# Side-chain substitutions in a minibinder against shikimate kinase

This site on a Bacillaceae shikimate kinase posed a problem of mixed chemistry. Nonpolar side chains lay among acidic and basic ones, so a binder had to cover oily surface without stranding the neighbouring charges away from water. The starting design was a three-helix minibinder of 65 residues.

Target sequence: MAVIFLTGFMGAGKTTVGQLLAEQYGYRFIDTDQEIERLHQCSVRTIFQEKGEAQFREIETEVLQKETTSKTVLSTGGGIVLSKANREWLSKEGIWVFLHVTPEEIYQRVKDDPHRPLLDGDPQERIQSLFEQRLSLYNEAPIVIPTSEFTPKEVTVEVMNRIAHLI

Starting binder sequence: MPELTPEEEAFVERMMREAAKELVKSGSAEEDKRIGNKFMRKVREEGTPAAALVFDFKILWLLLR

The predicted pose of the binder on its target:
């Protein structure tokens, strides 16, 4: 009876792939951000505005641990790996999968968004450096699955192939 | 990730809360982008380069939720 944790940056497809995995295994599916919003009856944006980031991270850890139950796929928020306690939990309590999206894809999204002024003063290098720091935390996951240029179904099959011996 | 001074951390936290306050009231993806761009520019003008880099990742994460 396994718990599967999906981690990854924005745009990695955690929710879509997580739903497909849960369907294939007959597991329940939880998106930790959606569960936080359900429990607090407000958006993540409202929680940040009212309580701040530090308290949001405490809530996130509580939901992660509460929802870690057998036959569950958890799609986690992008910041969940920032906590060492969370990374230890992911390592010990289930199958930790990192769905990798490339820095180039993140840059393309940043380039076309309201953050356009960030291109002055070599913003690619700043973004790359910060991304690389976060990437090392995500790479603590024993299973890393590339998602760039693959469909959600293709990513799901690859995850299933990589975890077959653990189920 | 650059280490921030306590003053830089406080500044980033304040800017994140102000941005979140406007984002809660936003009614569209287009307005979300305008608000994000407004605050990224404000942080660049009023903060340090380290604070701006940290803010950029935090605000992008919040915008895409």
């Amino acid at each position: 009876m396994a718990v599967i944790f999906l981690t990854g940056f924005m745009g990695a497809g955690k929710t879509t792939v997580g739903q497909l995995l849960a369907e294939q295994y007959g597991y329940r599916f939880i998106d930790t951000d959606q569960e936080i919003e359900r429990l607090h009856q407000c958006s993540v944006r409202t929680i940040f505005q009212e309580k701040g980031e530090a308290q949001f991270r405490e809530i996130e850890t509580e939901v992660l641990q509460k929802e870690t139950t057998s036959k569950t796929v958890l799609s986690t928020g992008g910041g969940i790996v920032l906590s060492k306690a969370n990374r230890e939990w992911l390592s010990k309590e289930g199958i930790w999968v990192f769905l990798h999206v490339t820095p180039e894809e993140i840059y393309q999204r940043v380039k076309d968004d309201p953050h356009r002024p960030l291109l002055d003063g070599d913003p690619q290098e700043r973004i790359q450096s910060l991304f690389e720091q976060r990437l090392s935390l995500y790479n603590e996951a024993p299973i890393v699955i590339p998602t760039s240029e693959f469909t959600p179904k293709e990513v799901t099959v690859e995850v299933m192939n990589r975890i077959a011996h653990l189920i | 990730m650059p280490e921030l001074t306590p003053e830089e951390e406080a500044f980033v936290e304040r800017m994140m809360r102000e941005a979140a306050k406007e984002l809660v009231k936003s009614g569209s993806a287009e307005e979300d982008k305008r608000i994000g761009n407004k605050f990224m520019r404000k942080v660049r003008e009023e903060g340090t380069p380290a604070a701006a880099l940290v803010f950029d990742f935090k605000i992008l994460w919040l915008l895409l939720r």

All structures and binding effects here were computed, not measured. Each mutant was made from the best design at that point, called the parent, and compared with it. Substitutions always refer to the binder.

## L53M

L53M, in helix 3, was predicted to stabilize the complex and became the parent. The leucine had only grazed target L130, whereas methionine packed against it, plausibly thanks to its longer, more flexible chain. Binder R44 also gained contacts with target L119 and D122, and binder F57 with target F9.

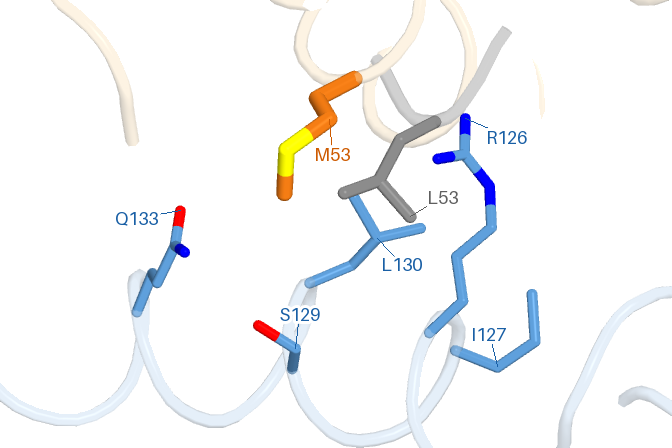
L53M near target R126, L130 and Q133, with the old side chain in gray, the new one in orange and target residues in blue. The close-ups each come from a single predicted structure, whose polar contacts are dashed; the text counts only contacts that most of the models share.

## R17S and A29I

Together, R17S in helix 1 and A29I in helix 2 were predicted to destabilize the complex strongly. Arginine had hydrogen-bonded to the target backbone at Q49 and E50 and lain against K51 and G52; serine scarcely reached Q49. Isoleucine kept alanine's contact with target P114 but not H115. Neither substitution could be blamed alone.

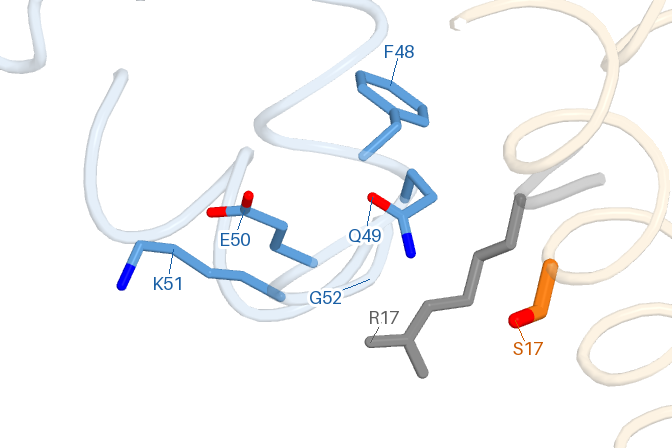
R17S beside target Q49, E50, K51 and G52.

## F57H

The prediction for F57H, in helix 3, was a more stable complex, and it was carried forward. Phenylalanine had packed against target F9, L130, F131 and R134. Histidine kept L130, touched Q133 and hydrogen-bonded to S129, suggesting that a polar ring suited this partly polar surface.

The binder also shifted. Its R44 lost the target, while its D32 met target P117 and its K33 engaged target L118 and D120, so the benefit may have extended beyond the histidine.

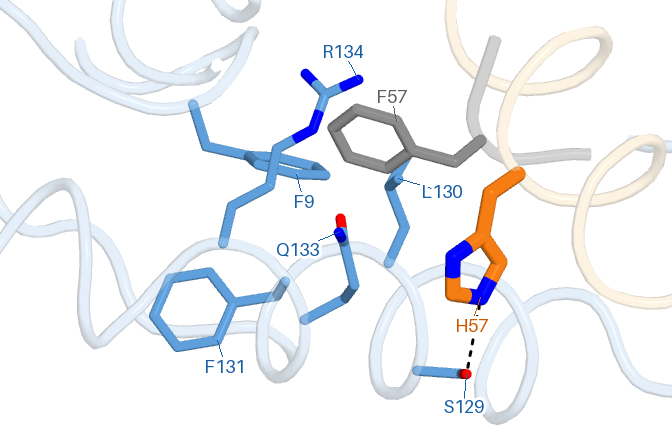
F57H among target F9, S129, L130, F131, Q133 and R134.

## L62I

L62I, in helix 3, was predicted to destabilize the complex. Both isomers packed against target F48, so the contacts offered no explanation. Isoleucine branches closer to the backbone and may have fitted the helix less comfortably.

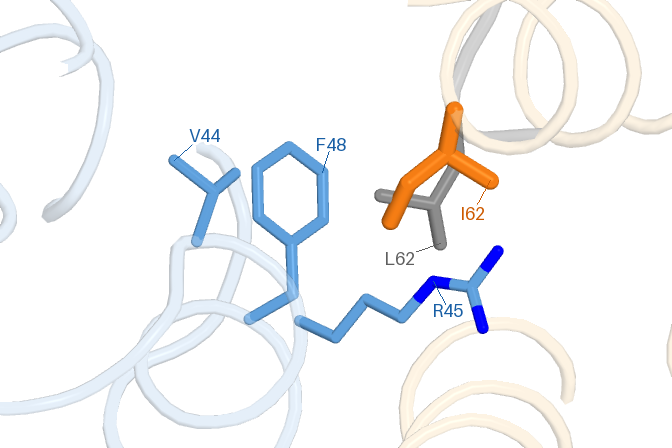
L62I near target V44, R45 and F48.

## M1Y

M1Y, in the N-terminal loop, left predicted stability essentially unchanged and was not kept. Tyrosine rested on target Q133 as methionine had, and its ring found no additional partner.

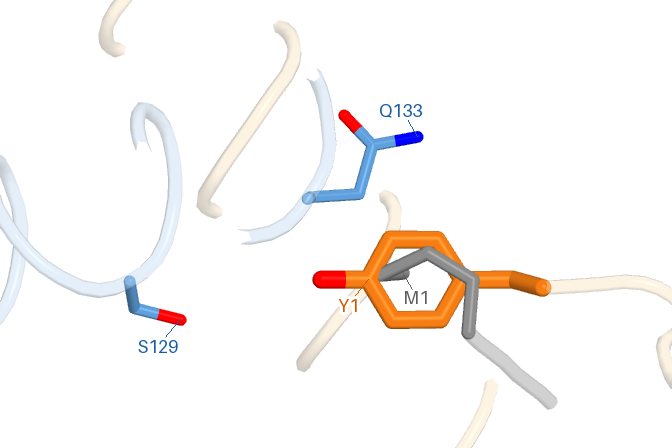
M1Y near target S129 and Q133.

## L63W

A large predicted destabilization followed L63W in helix 3. Leucine had packed against target P117 and L119, but tryptophan retained only L119. Binder D32 lost target P117 and binder K33 lost target L118, suggesting that the bulky ring disturbed how the binder sat on this loop.

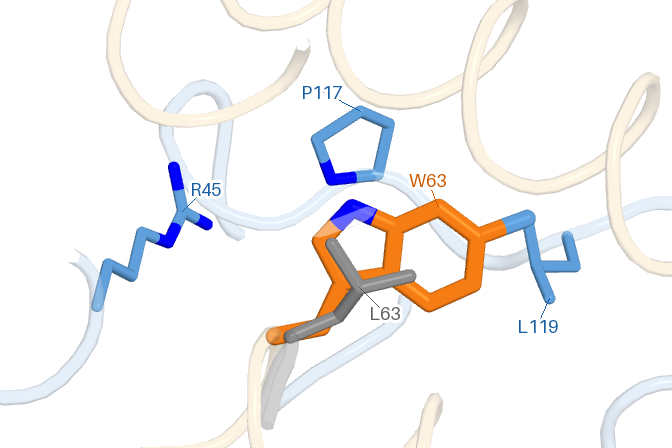
L63W near target R45, P117 and L119.

## V24L

V24L, in helix 1, was predicted to destabilize the complex markedly. Leucine kept valine's contacts with target R45 and T46 and added Q49, but binder A20 came off target F48. The longer side chain may have propped the helix away from the surface.

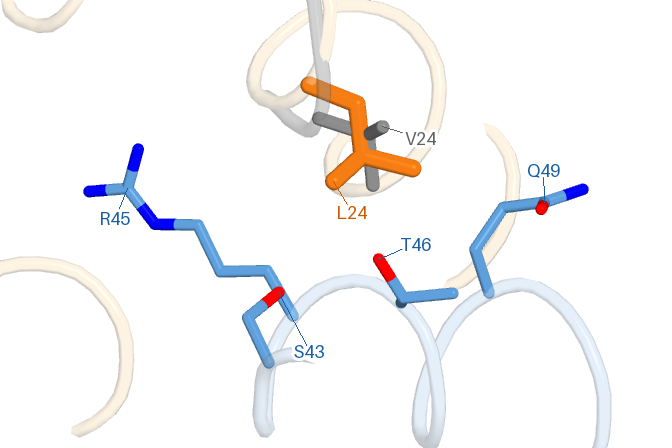
V24L beside target R45, T46 and Q49.

## V24S and L64I

Combining V24S in helix 1 with L64I in helix 3 gave a less stable predicted complex. Serine gave up valine's packing on target R45 and only brushed T46 and Q49. Isoleucine preserved leucine's contacts with target M10, V110 and R116, while binder D56 lost its salt bridge to target R126. Poorer packing at position 24 was a plausible cause, but neither substitution was tested alone.

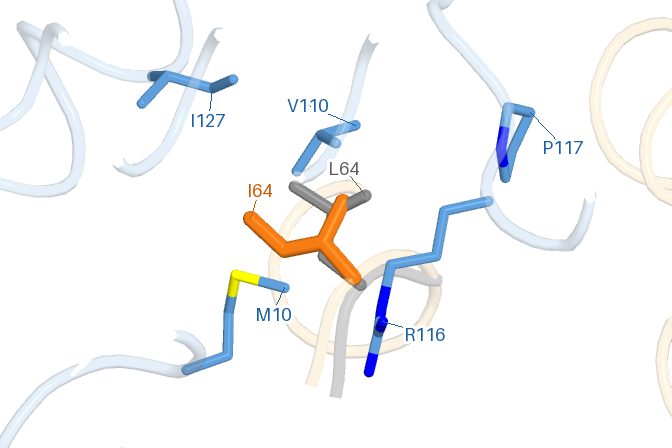
L64I near target M10, V110 and R116.

## L62T

L62T, in helix 3, was predicted to destabilize the complex severely. Unlike leucine, the short, polar threonine made no persistent target contact. Target F48 also lost binder M16, A20 and W61, which suggested that L62 helped hold a nonpolar cluster around that ring.

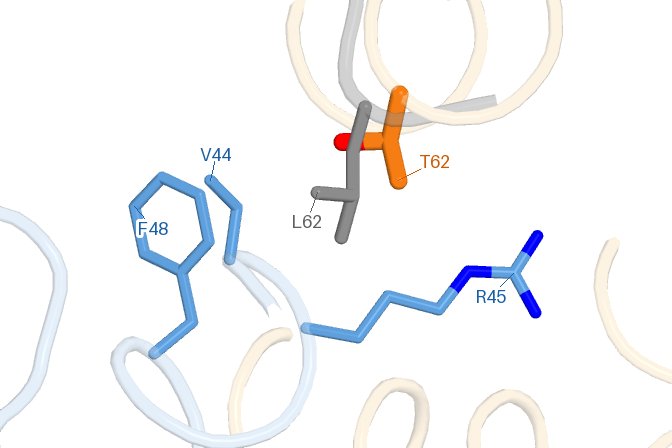
L62T near target V44, R45 and F48.

## D32M

With D32M in helix 2, predicted stability fell. Methionine still packed on target P117 but could not replace aspartate's salt bridge to target R45. That arginine traded contacts with binder L23 for contacts with binder L62 and L63, so the carboxylate had probably helped position it.

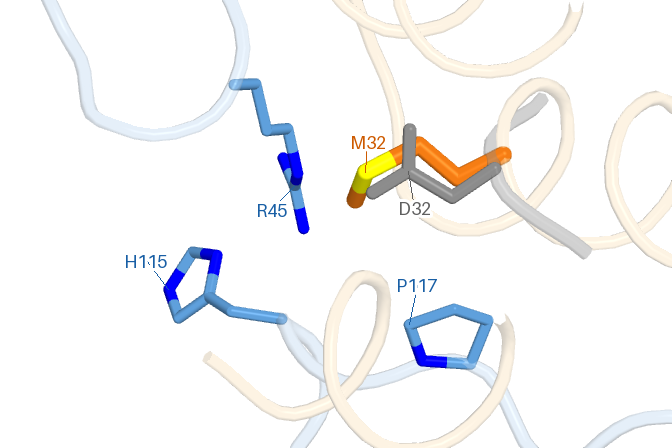
D32M near target R45, H115 and P117.

## R17L and K58Y

R17L in helix 1 with K58Y in helix 3 was predicted to be highly destabilizing. In the parent, R17 had packed on target K51 and K58 had formed a salt bridge with target E53. The mutant, lacking both positive charges, could not be placed reliably on the target, so the effect could not be traced to either position.

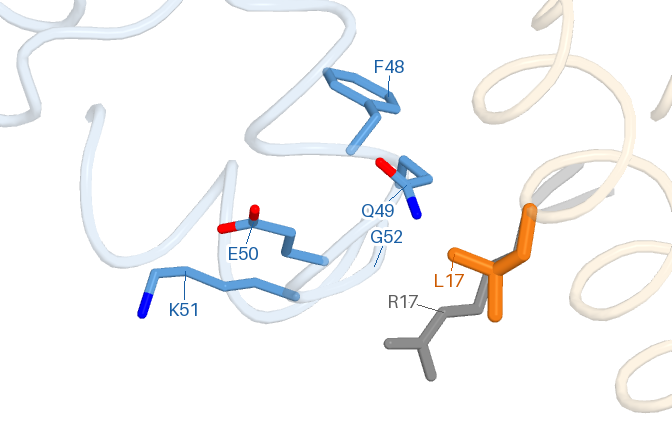
R17L near target Q49, E50, K51 and G52.

## A20M

A20M, in helix 1, was predicted to destabilize the complex. Alanine had sat against target F48 and Q49, whereas methionine contacted R45 and Q49. Binder M16, K21 and L23 all lost packing, as though the helix needed a small residue here to lie close.

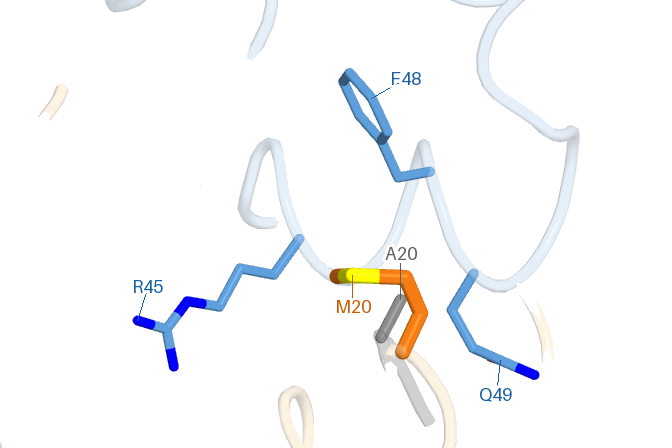
A20M beside target R45, F48 and Q49.

## K21S

K21S, in helix 1, made no appreciable difference to predicted stability, and the parent stayed. Serine touched target Q49 just as lysine had, so neither length nor charge seemed important here.

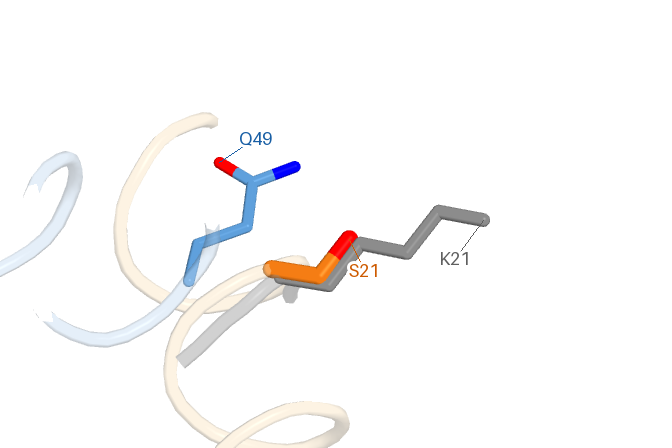
K21S beside target Q49.

## N37S

The complex was predicted to be destabilized by N37S in helix 2. Asparagine had hydrogen-bonded to both the side chain and the backbone of target D120. Serine kept only the side-chain bond, probably because its short hydroxyl arm could not span what the amide had.

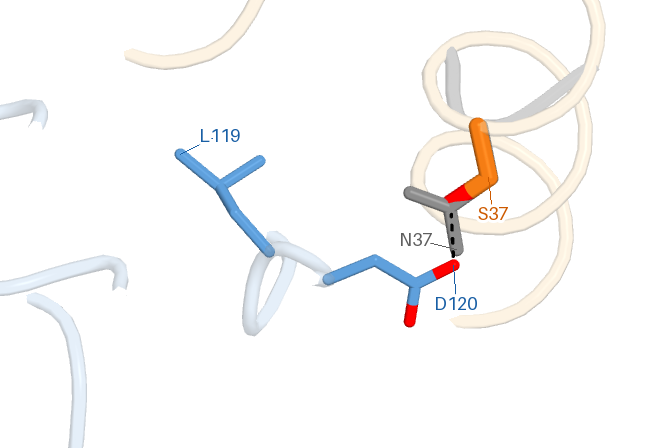
N37S near target L119 and D120.

## L63Y

L63Y, in helix 3, brought a steep drop in predicted stability. Tyrosine lost leucine's packing on target P117 and L119 and found no lasting replacement. Binder W61 and L64 also lost target F56 and V110, respectively. As with tryptophan, an aromatic ring seemed to fit this spot poorly.

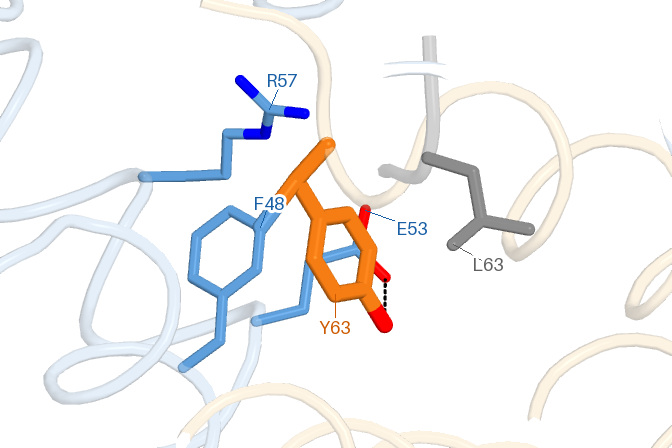
L63Y with target F48, E53 and R57, the old binder overlaid on the new pose.

## K33M

K33M, in helix 2, was predicted to destabilize the complex substantially. Lysine had laid its hydrocarbon chain against target L118 and L119 and paired its charge with D120. Methionine, similar in shape but neutral, contacted P117 instead, and binder H57 lost its hydrogen bond to target S129. The salt bridge had probably anchored this side chain.

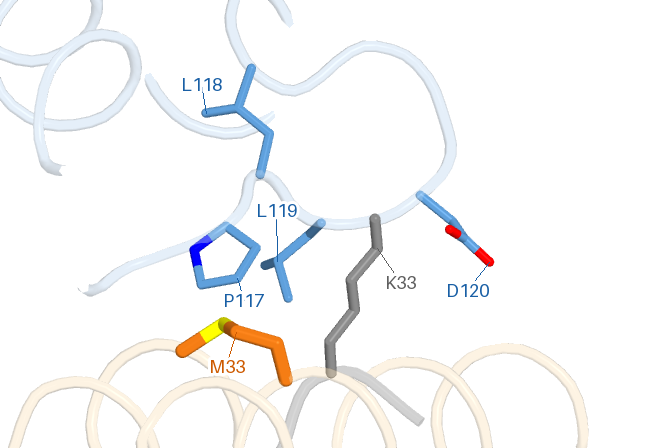
K33M near target P117, L118, L119 and D120.

## N37F and W61Y

Pairing N37F in helix 2 with W61Y in helix 3 was predicted to destabilize the complex greatly, and no dependable binding pose emerged. Phenylalanine could not supply asparagine's hydrogen bonds to target D120. Tyrosine offered a smaller ring where tryptophan had packed against target F48, F56, R57 and R134. Either change could have been responsible.

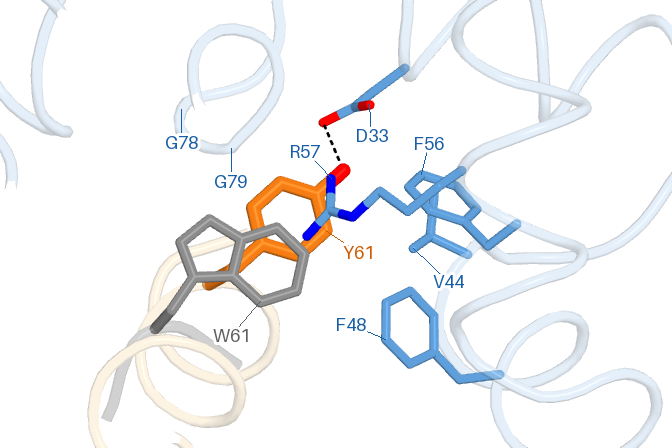
W61Y near target F48, F56 and R57.

## K33W

Predicted stability fell sharply with K33W in helix 2. Like methionine, tryptophan settled on target P117 and gave up lysine's contacts with L118, L119 and D120. Binder N37 also lost a hydrogen bond to target D120, and binder D56 its salt bridge to target R126. Extra nonpolar surface apparently could not make up for the missing charge.

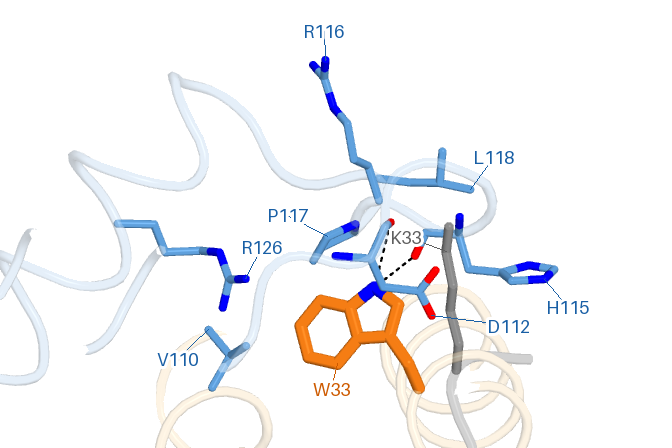
K33W near target R116, P117, L118 and R126.

## R44E and M53E

R44E in helix 2 and M53E in helix 3 were together predicted to stabilize the complex, and both were kept. Neither position held a sustained target contact before or after; binder M53 had by then lost its earlier packing on target L130. Contacts therefore did not explain the gain. The more negative charge may have mattered, but the substitutions were not separated.

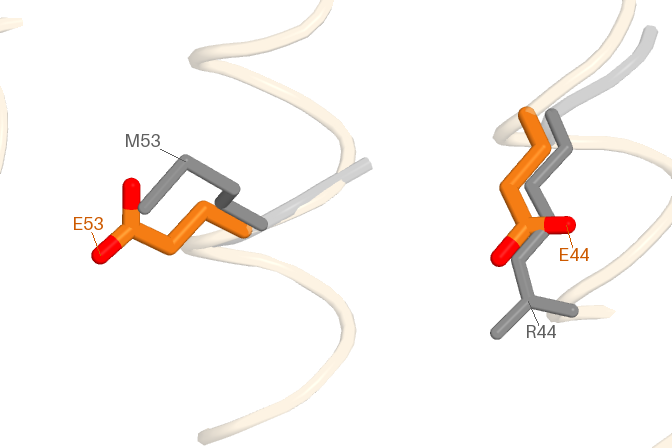
R44E and M53E, with no target residue close enough to be drawn.

## The resulting design

The best design carried R44E, F57H and a glutamate at position 53, reached through L53M and then M53E. Its complex was predicted to be far more stable than the starting one, with a confidently modelled interface.

Final binder sequence: MPELTPEEEAFVERMMREAAKELVKSGSAEEDKRIGNKFMRKVEEEGTPAAAEVFDHKILWLLLR

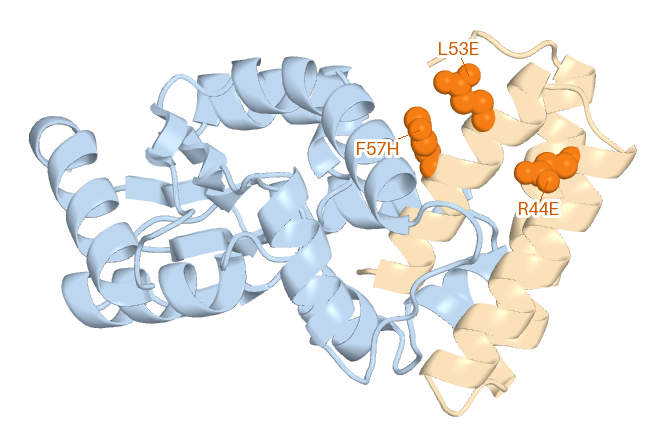
The whole final complex, with the target in pale blue, the binder in pale orange and side chains differing from the start as orange spheres.

## What the target wanted from a binder

The predictions favored closely fitted nonpolar contacts. Binder L62 suited target F48, and binder L63 suited target P117 and L119. Helix 1 did best with compact A20 and V24 against the target's R45 to Q49 stretch. Binder W61 and L64 also packed extensively, although they were only changed alongside other positions.

Around this packing, the predictions favored specific polar partners: an acid at binder position 32 for target R45, lysine at 33 and asparagine at 37 for target D120, and histidine at 57 beside target S129. Binder R17 and K58 contacted target K51 and E53, but their individual value remained unresolved. Binder positions 1 and 21 tolerated the substitutions tried, and glutamates at 44 and 53 were favored as a pair without touching the target.

The changes to avoid, by these predictions, were extra bulk at binder positions 20 and 24, β-branched residues at 62, aromatic rings at 63, a shorter hydrogen-bonding side chain at 37, and nonpolar replacements for the charges at 32 and 33.